Questions on a three-helix minibinder and its bacterial target

The target is an isochorismatase-like domain-containing protein from Bacteria; the sequence shown may be only one domain of it.

Target sequence: MQNYFISPDSHSYLPAGEAIIPNVQQLIAKFQEADRPVIYTTHVHNPDGSDAGIMGWWWGDMIREGKPEAEVYQAITPQAGDNVIKKHRYSAFYNTDLEIILRCAYIKDLVICGVMTNLCCESTTRDAYYRDYRVFFPADATGAAYEEMHLATLMNLAYGFACITTTNKIIEGF

The binder is a minibinder of 77 residues, and the questions begin from this version of it.

Starting design: MTEAEKELVKRLLEWLEVEVEVYKNPEEYGDSAESAKRKLESLIAILEVVLPDLDLEGVTREDVEERLEEIVELLEQ

Predicted structure:
């Protein structure tokens, strides 16, 4: 599961992010019930922006701890003791311990959900493909700022990167 | 639906029918039935999410639902 990356300009809220919360919660509950790993990712930067790199040029204002948009998704926030990966770019694999954790647990199949479909979810999916992971990408547990961006990512991933599915199909497959 | 969404859904419907033909005749397309099946399953999932908001001229939700059911039955043979 991933935290929101919020555009700094004129968009304070992401309706798609709220819409997917029930589905993300169902997936988390099902994985926990089955004793399957749940790994949260959170996109963070230093308060002074010193680690923003090119994202600072692209976005100007980054998501920072304590902002109202970040608090809106408390229902899917990690608890103490949960596996949490702090990342500084879109992909959860990029310069993180994620691959080490997955390899040591002998994981080969990933469910990738959260926001945004076309940024963090897509980047993580493409990186997973290059590392020989099979990705299941629930269309109703991912979301983007615009529906056409969501659909475009689903189309591109369906062609050769991921198995596009739904929350219910994942749950039924247990 | 925006005009961009409508175009993408039209392309999804067209791609669905291409993959049905690949699934039925994989050797003719230089492909495999297994690959076509995976793509069809993904396309079905995408279209299922789109159906509640479908707003295309000449294409009804019921027609798409019936077609998806036909394809699911084909894949289960």
């Amino acid at each position: 599961m991933q935290n929101y990356f919020i555009s700094p300009d004129s968009h304070s809220y992401l309706p798609a992010g709220e819409a997917i919360i029930p589905n993300v919660q169902q997936l988390i509950a099902k994985f926990q019930e089955a004793d399957r790993p749940v790994i949260y990712t959170t996109h963070v930067h230093n308060p002074d922006g010193s680690d923003a790199g090119i994202m600072g040029w692209w976005w100007g204002d980054m998501i920072r701890e304590g902002k109202p948009e970040a608090e809106v998704y408390q229902a899917i926030t990690p608890q103490a003791g949960d596996n949490v990966i702090k990342k500084h770019r879109y992909s959860a694999f990029y310069n993180t311990d994620l691959e080490i954790i997955l390899r040591c647990a002998y994981i080969k199949d990933l469910v990738i959900c959260g926001v945004m479909t076309n940024l963090c979810c897509e980047s993580t999916t493409r990186d997973a493909y290059y590392r020989d992971y099979r990705v299941f990408f629930p269309a109703d547990a991912t979301g983007a700022a615009y529906e056409e961006m969501h659909l475009a990512t689903l189309m591109n991933l369906a062609y050769g990167f991921a198995c596009i599915t739904t929350t219910n199909k994942i749950i039924e497959g247990f | 639906m925006t005009e961009a969404e409508k175009e993408l859904v039209k392309r999804l419907l067209e791609w669905l029918e291409v993959e049905v033909e690949v699934y039925k005749n994989p050797e003719e397309y230089g492909d495999s039935a297994e690959s076509a099946k995976r793509k069809l399953e993904s396309l079905i999932a995408i279209l299922e999410v789109v159906l509640p908001d479908l707003d295309l001229e000449g294409v009804t939700r019921e027609d798409v639902e019936e077609r998806l059911e036909e394809i699911v039955e084909l894949l289960e043979q």

The site on the target centers on a helix that offers two acids, E147 and E148, followed by the greasier L151, L154, M155 and A158. Beside it lie loop residues A139 and Y159, strand residues I164 and T165, and the helix residue K169. The binder meets this surface with helices 1 and 2. On helix 1, A4, E5, L8, L12 and W15 face the target's helix. On helix 2, K39, S42, A45, I46, E48 and V49 reach Y159, the I164 strand, K169 and A139. Structures and outcomes alike are computed: each effect is inferred from how a structure prediction model judges the interface, and none is measured. Each question changes the working design, meaning the best design so far, and a mutation is kept only if the prediction improves.

I would appreciate it if you could let me know whether the combined W15→F, S42→A and I46→M substitution tends to improve or spoil binding to the target. In the working design, the binder's W15 lies against the target's M155, A158 and Y159. S42 hydrogen-bonds to the backbone of I164, and I46 sits between L154 and I164.
Prediction: It tends to spoil it, by a large margin, and the starting design remains the working design. The model no longer places the binder with confidence, so no new contacts can be read. A plausible reason is that alanine cannot make the hydrogen bond of S42, but three mutations arrive together and none can be singled out.

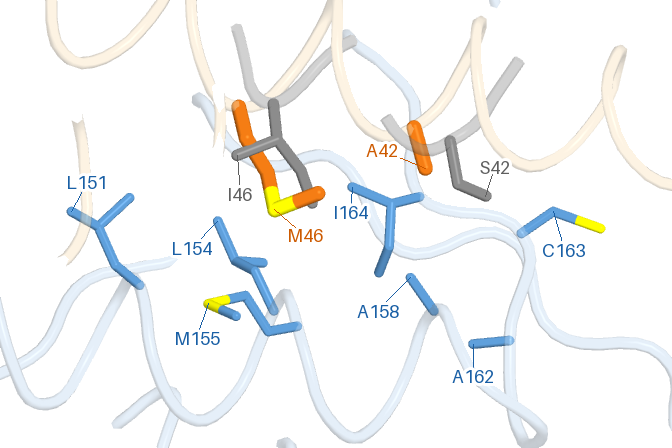
Close-up of S42→A and I46→M, with the old side chains in gray, the new ones in orange, and target residues L151, L154, M155, A158, A162, C163 and I164 in blue. Here and below, any dashes link polar atoms that lie close in one sampled model; only those that persist from model to model count as bonds in the text.

Determine whether binding rises after A45→E, I46→L and L47→A, made together. The binder's A45 rests on the target's I164 and T165, and I46 on L154 and I164. L47, also on helix 2, has no steady contact with the target.
Prediction: No, it falls, and far. The working design is unchanged. Again the binder has no trustworthy placement, so its contacts are unknown. Glutamate is larger than alanine and charged, which probably suits the spot beside I164 poorly, though the other two mutations may share the blame.

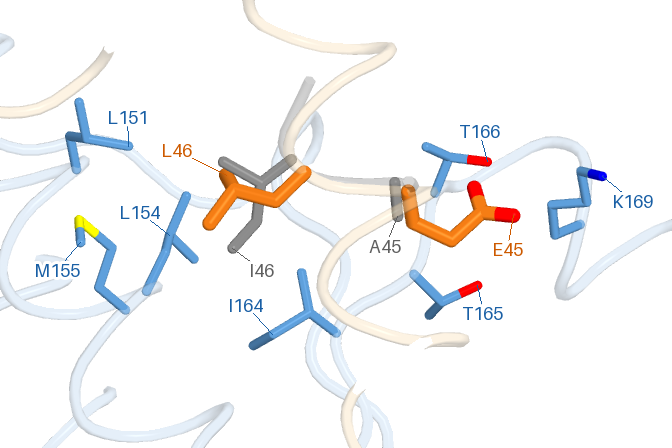
Close-up of A45→E and I46→L, with target residues L151, L154, M155, I164, T165, T166 and K169.

Would E5→W, L8→I and I44→V together help or hurt the interaction with the target? The binder's E5 touches the target's E147 and E148, two residues of its own negative charge. L8 packs against E148, L151 and M155, while I44 only grazes K169.
Prediction: Hurt, plainly though not drastically, so the working design stands. W5 now lies on E147 and L151, I8 keeps all the contacts of L8, and V44 still only grazes K169. Elsewhere, the binder's V50 picks up L151. On paper little is lost, so the contacts do not explain the decline, and the three mutations cannot be separated.

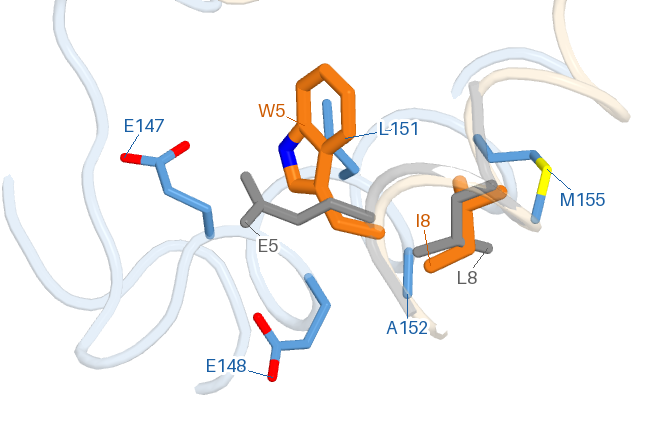
Close-up of E5→W and L8→I, with target residues E147, E148, L151, A152 and M155.

After A45→L, how well does this binder bind? This is a single mutation on helix 2, where the small A45 sits against the target's I164 and T165.
Prediction: Probably much less well than before, and the working design keeps its alanine. The model loses its confident view of the complex, so the fate of the leucine cannot be described. Since leucine is greasy but bulkier than alanine, the likely trouble is size: there may be little spare room between helix 2 and the strand.

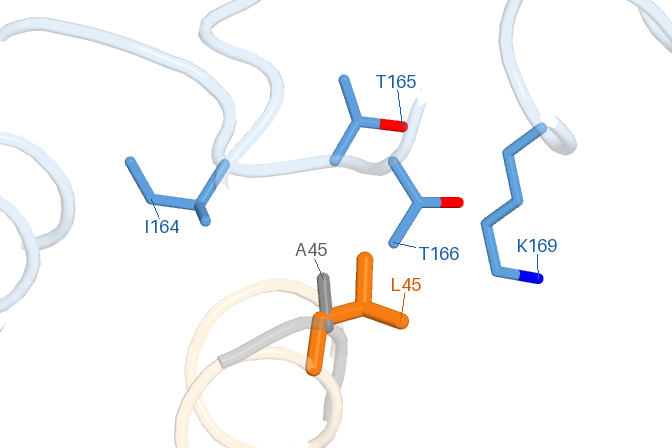
Close-up of A45→L, with target residues I164, T165, T166 and K169.

Classify the E5→N, E41→K, A45→M variant as affinity-enhancing, affinity-reducing, or neutral toward the target. The binder's E5 sits near the like-charged E147 and E148, E41 makes only a marginal contact with I164, and A45 rests on I164 and T165.
Prediction: Strongly affinity-reducing, so the working design does not change. No reliable set of contacts emerges. Methionine is another side chain larger than alanine at position 45, which fits the idea of a tight spot, but the trio does not show how much each mutation contributes.

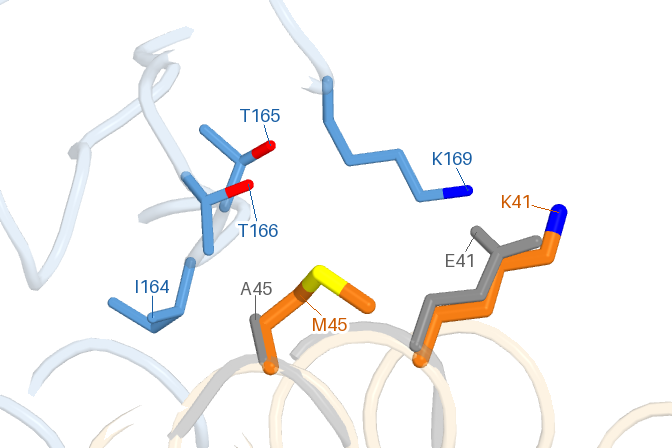
Close-up of E41→K and A45→M, with target residues I164, T165, T166 and K169.

What's the binding verdict on I46→V? The binder's I46, on helix 2, fills the space between the target's L154 and I164, and here it changes alone.
Prediction: Unfavorable: much weaker binding. The working design retains I46. With the placement uncertain, the new contacts are unknown. Valine is just as greasy but one carbon shorter, so the loss probably reflects poorer filling of this greasy patch.

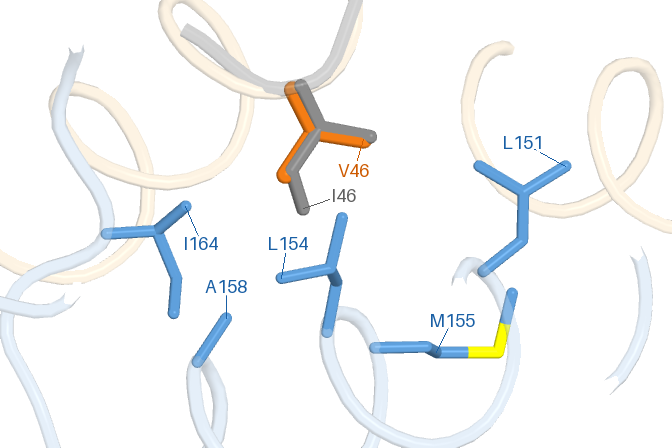
Close-up of I46→V, with target residues L151, L154, M155, A158 and I164.

I would appreciate it if you could let me know whether the A4→Y substitution tends to improve or spoil binding to the target. A4 is near the start of the binder's helix 1 and packs against the target's E148.
Prediction: It tends to spoil it, to a plain degree, and the working design keeps A4. Y4 still packs on E148, and the binder's T2 gains a hydrogen bond to that same residue. These contacts look no poorer than the old ones, so they do not account for the result.

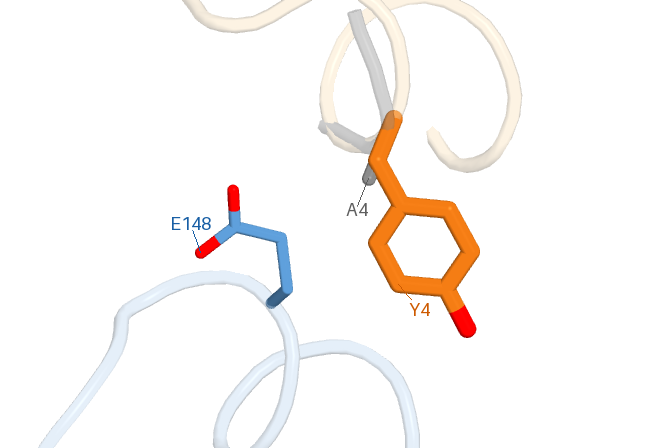
Close-up of A4→Y, with target residue E148.

Determine whether binding rises after D63→E. D63 is on the binder's helix 3 and has no steady contact with the target.
Prediction: No, it stays flat, and the working design is left as it was. E63 has no steady contact either. The mutation keeps the negative charge and lies away from the interface, so a negligible effect is unsurprising.

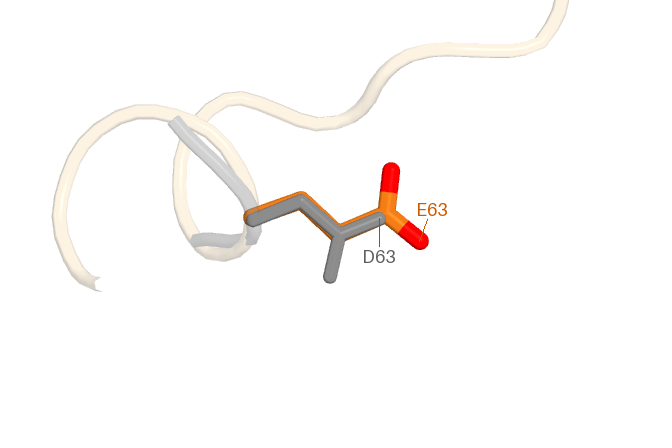
Close-up of D63→E, where no target residue is close enough to be drawn.

Would V49→Y help or hurt the interaction with the target? V49 is on the binder's helix 2, and its one listed contact is with the target's loop residue A139.
Prediction: Help, and by a large margin. The design with Y49 becomes the working design. Y49 packs on A139, D140, E147, H150 and L151, and hydrogen-bonds to E147. The likely reason is that tyrosine combines a broad aromatic surface with a polar hydroxyl, where valine offers only a small greasy one.

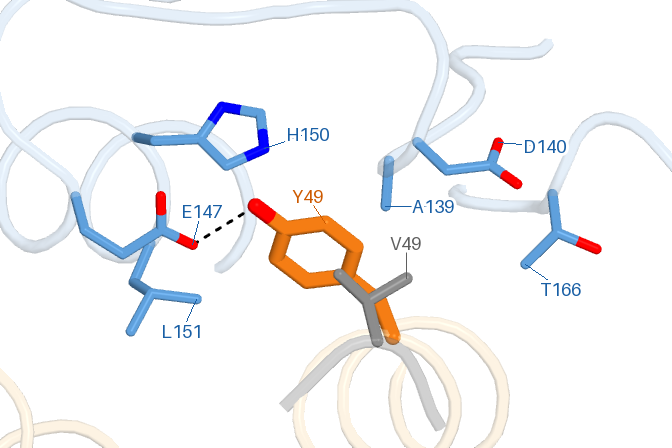
Close-up of V49→Y, with target residues A139, D140, E147, H150, L151 and T166.

After K39→W, how well does this binder bind? In the working design, which now carries Y49, the binder's K39 lies on helix 2 and packs against the target's Y159.
Prediction: Probably less well than before, so K39 stays in the working design. W39 covers A158, Y159 and G160, and V50 gains L151, but S42 loses its contact with A158. The bulk of tryptophan may disturb its neighbors, though the wider contact at position 39 makes this only a guess.

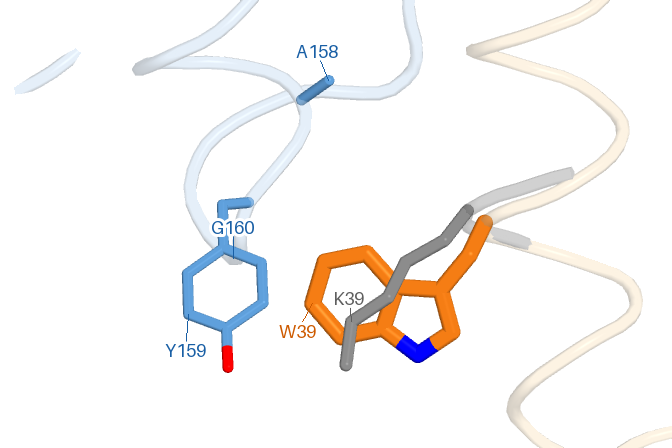
Close-up of K39→W, with target residues A158, Y159 and G160.

Classify the K39→Y variant as affinity-enhancing, affinity-reducing, or neutral toward the target. The same lysine, packed on the target's Y159, now gives way to a smaller aromatic residue than tryptophan.
Prediction: Neutral, and the working design keeps K39. Y39 packs on both A158 and Y159, while the binder's W15 lets go of those same two residues. One aromatic side chain seems to take over from another, which may be why little changes overall.

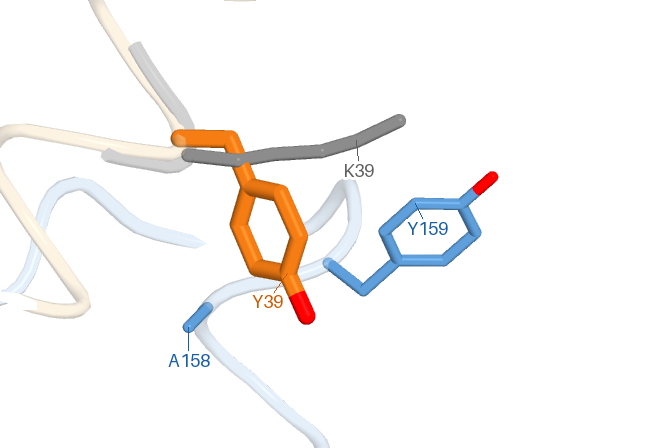
Close-up of K39→Y, with target residues A158 and Y159.

What's the binding verdict on D53→Y? D53 sits in the loop after the binder's helix 2 and has no steady contact with the target.
Prediction: Indifferent: no real change, so D53 remains in the working design. Y53 does reach the target, packing on E147 and hydrogen-bonding to it, and the binder's E5 is no longer close to that acid. Why these apparent gains bring no predicted benefit is not clear from the contacts.

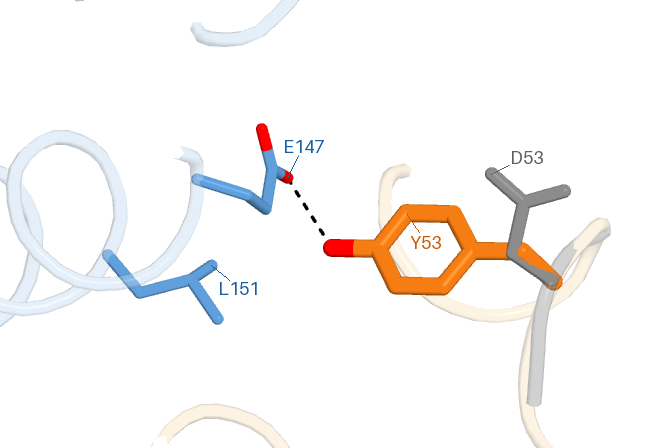
Close-up of D53→Y, with target residues E147 and L151.

I would appreciate it if you could let me know whether the combined E5→T, L8→Q and D53→Y substitution tends to improve or spoil binding to the target. The binder's E5 faces the like-charged E147 and E148, L8 packs on E148, L151 and M155, and D53 has no steady contact.
Prediction: It tends to improve it, plainly, and the triple mutant becomes the working design. T5 only skims E147, E148 and L151. Q8 hydrogen-bonds to the backbone of E148 and packs on E148 and L151, Y53 packs on and hydrogen-bonds to E147, and T2 gains a hydrogen bond to E148. Removing a negative charge beside two acids probably helps. D53→Y alone was neutral, but the shares of E5→T and L8→Q remain unseparated.

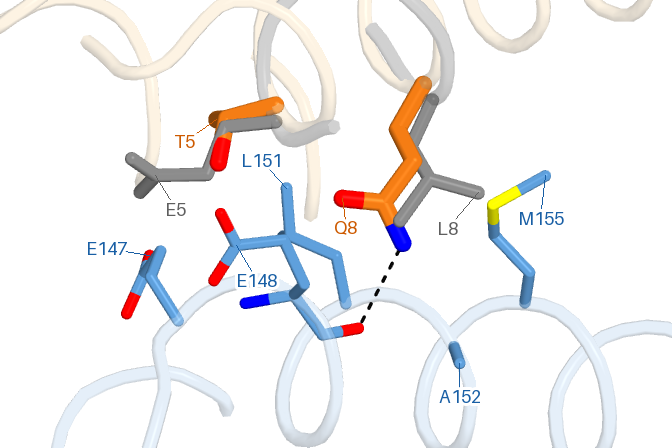
Close-up of E5→T and L8→Q, with target residues E147, E148, L151, A152 and M155.

Determine whether binding rises after Y49→K. In the working design, the binder's Y49 packs on the target's A139, D140, E147, H150 and L151 and hydrogen-bonds to E147.
Prediction: No, it falls, and far, so Y49 stays. K49 forms a salt bridge with E147 but has none of the tyrosine's packing. Elsewhere V50 gains L151, while K39 loses Y159 and S42 loses A158. The opposite charge is evidently not enough here, probably because the aromatic surface matters more.

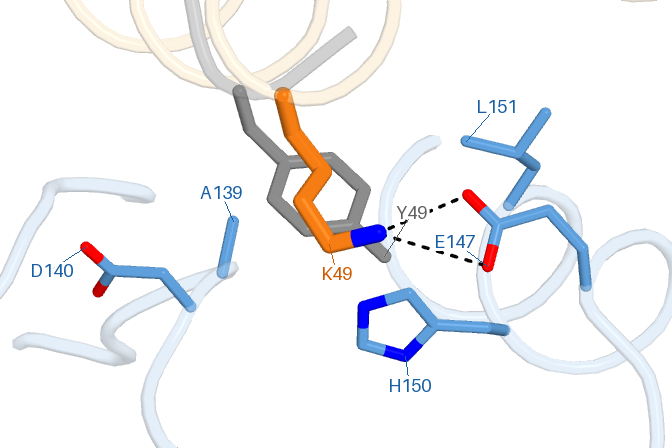
Close-up of Y49→K, with target residues A139, D140, E147, H150 and L151.

Would K39→Y help or hurt the interaction with the target? The mutation returns in a changed setting, since the working design now has T5, Q8 and Y53 as well as Y49. K39 again packs on the target's Y159.
Prediction: Help, plainly, and Y39 enters the working design. Y39 packs on A158 and Y159, and W15 gives up both, just as in the earlier test. This time Q8 also gains M155. That extra contact may contribute, but the contacts do not settle why the same mutation was neutral before.

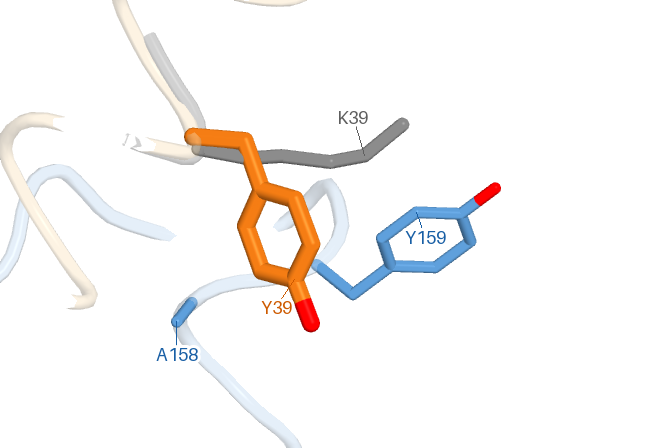
Close-up of K39→Y in the later working design, with target residues A158 and Y159.

This last working design is the best of the series, predicted to be far better than the start and with a confidently modelled interface. It differs from the start by E5→T, L8→Q, K39→Y, V49→Y and D53→Y. Whether it binds in reality is unknown.

Best design: MTEATKEQVKRLLEWLEVEVEVYKNPEEYGDSAESAKRYLESLIAILEYVLPYLDLEGVTREDVEERLEEIVELLEQ

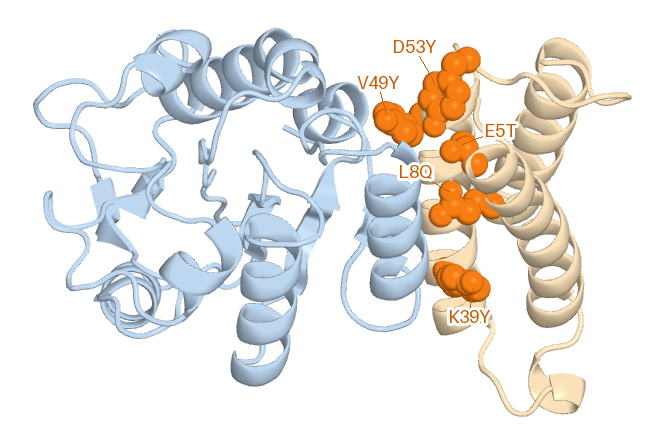
The whole complex, with the target in pale blue, the binder in pale orange, and the side chains that differ from the start as orange spheres.

What does this target want from a binder? The predictions favor, above all, a tyrosine at position 49, set among the target's A139, D140, E147, H150 and L151. Both valine and lysine there are predicted to be far worse, so neither a small greasy side chain nor a positive charge replaces it.

Position 45, against I164 and T165, favors a small side chain. Leucine alone is predicted to be very damaging, and the sets containing glutamate or methionine fare as badly. Position 46 favors isoleucine between L154 and I164: even the trim to valine costs a great deal, while leucine and methionine were tried only in company. S42, with its hydrogen bond to the backbone of I164, and E48, with its salt bridge to K169, are sensible to keep, though S42 was changed only within a set and E48 never.

Position 39, beside A158 and Y159, accepts tyrosine better than tryptophan, but the benefit of tyrosine appears only in the later setting. Near E147 and E148, the predictions favor uncharged polar side chains at positions 5 and 8 together with a tyrosine at 53; that advice belongs to the set, since tyrosine 53 alone changes little. At position 4, alanine is preferred to tyrosine.

What to avoid, then, is bulk at 45, a shortened side chain at 46, and the loss of the aromatic ring at 49. An added contact is no guarantee either: several designs here gain one and are still predicted to bind no better.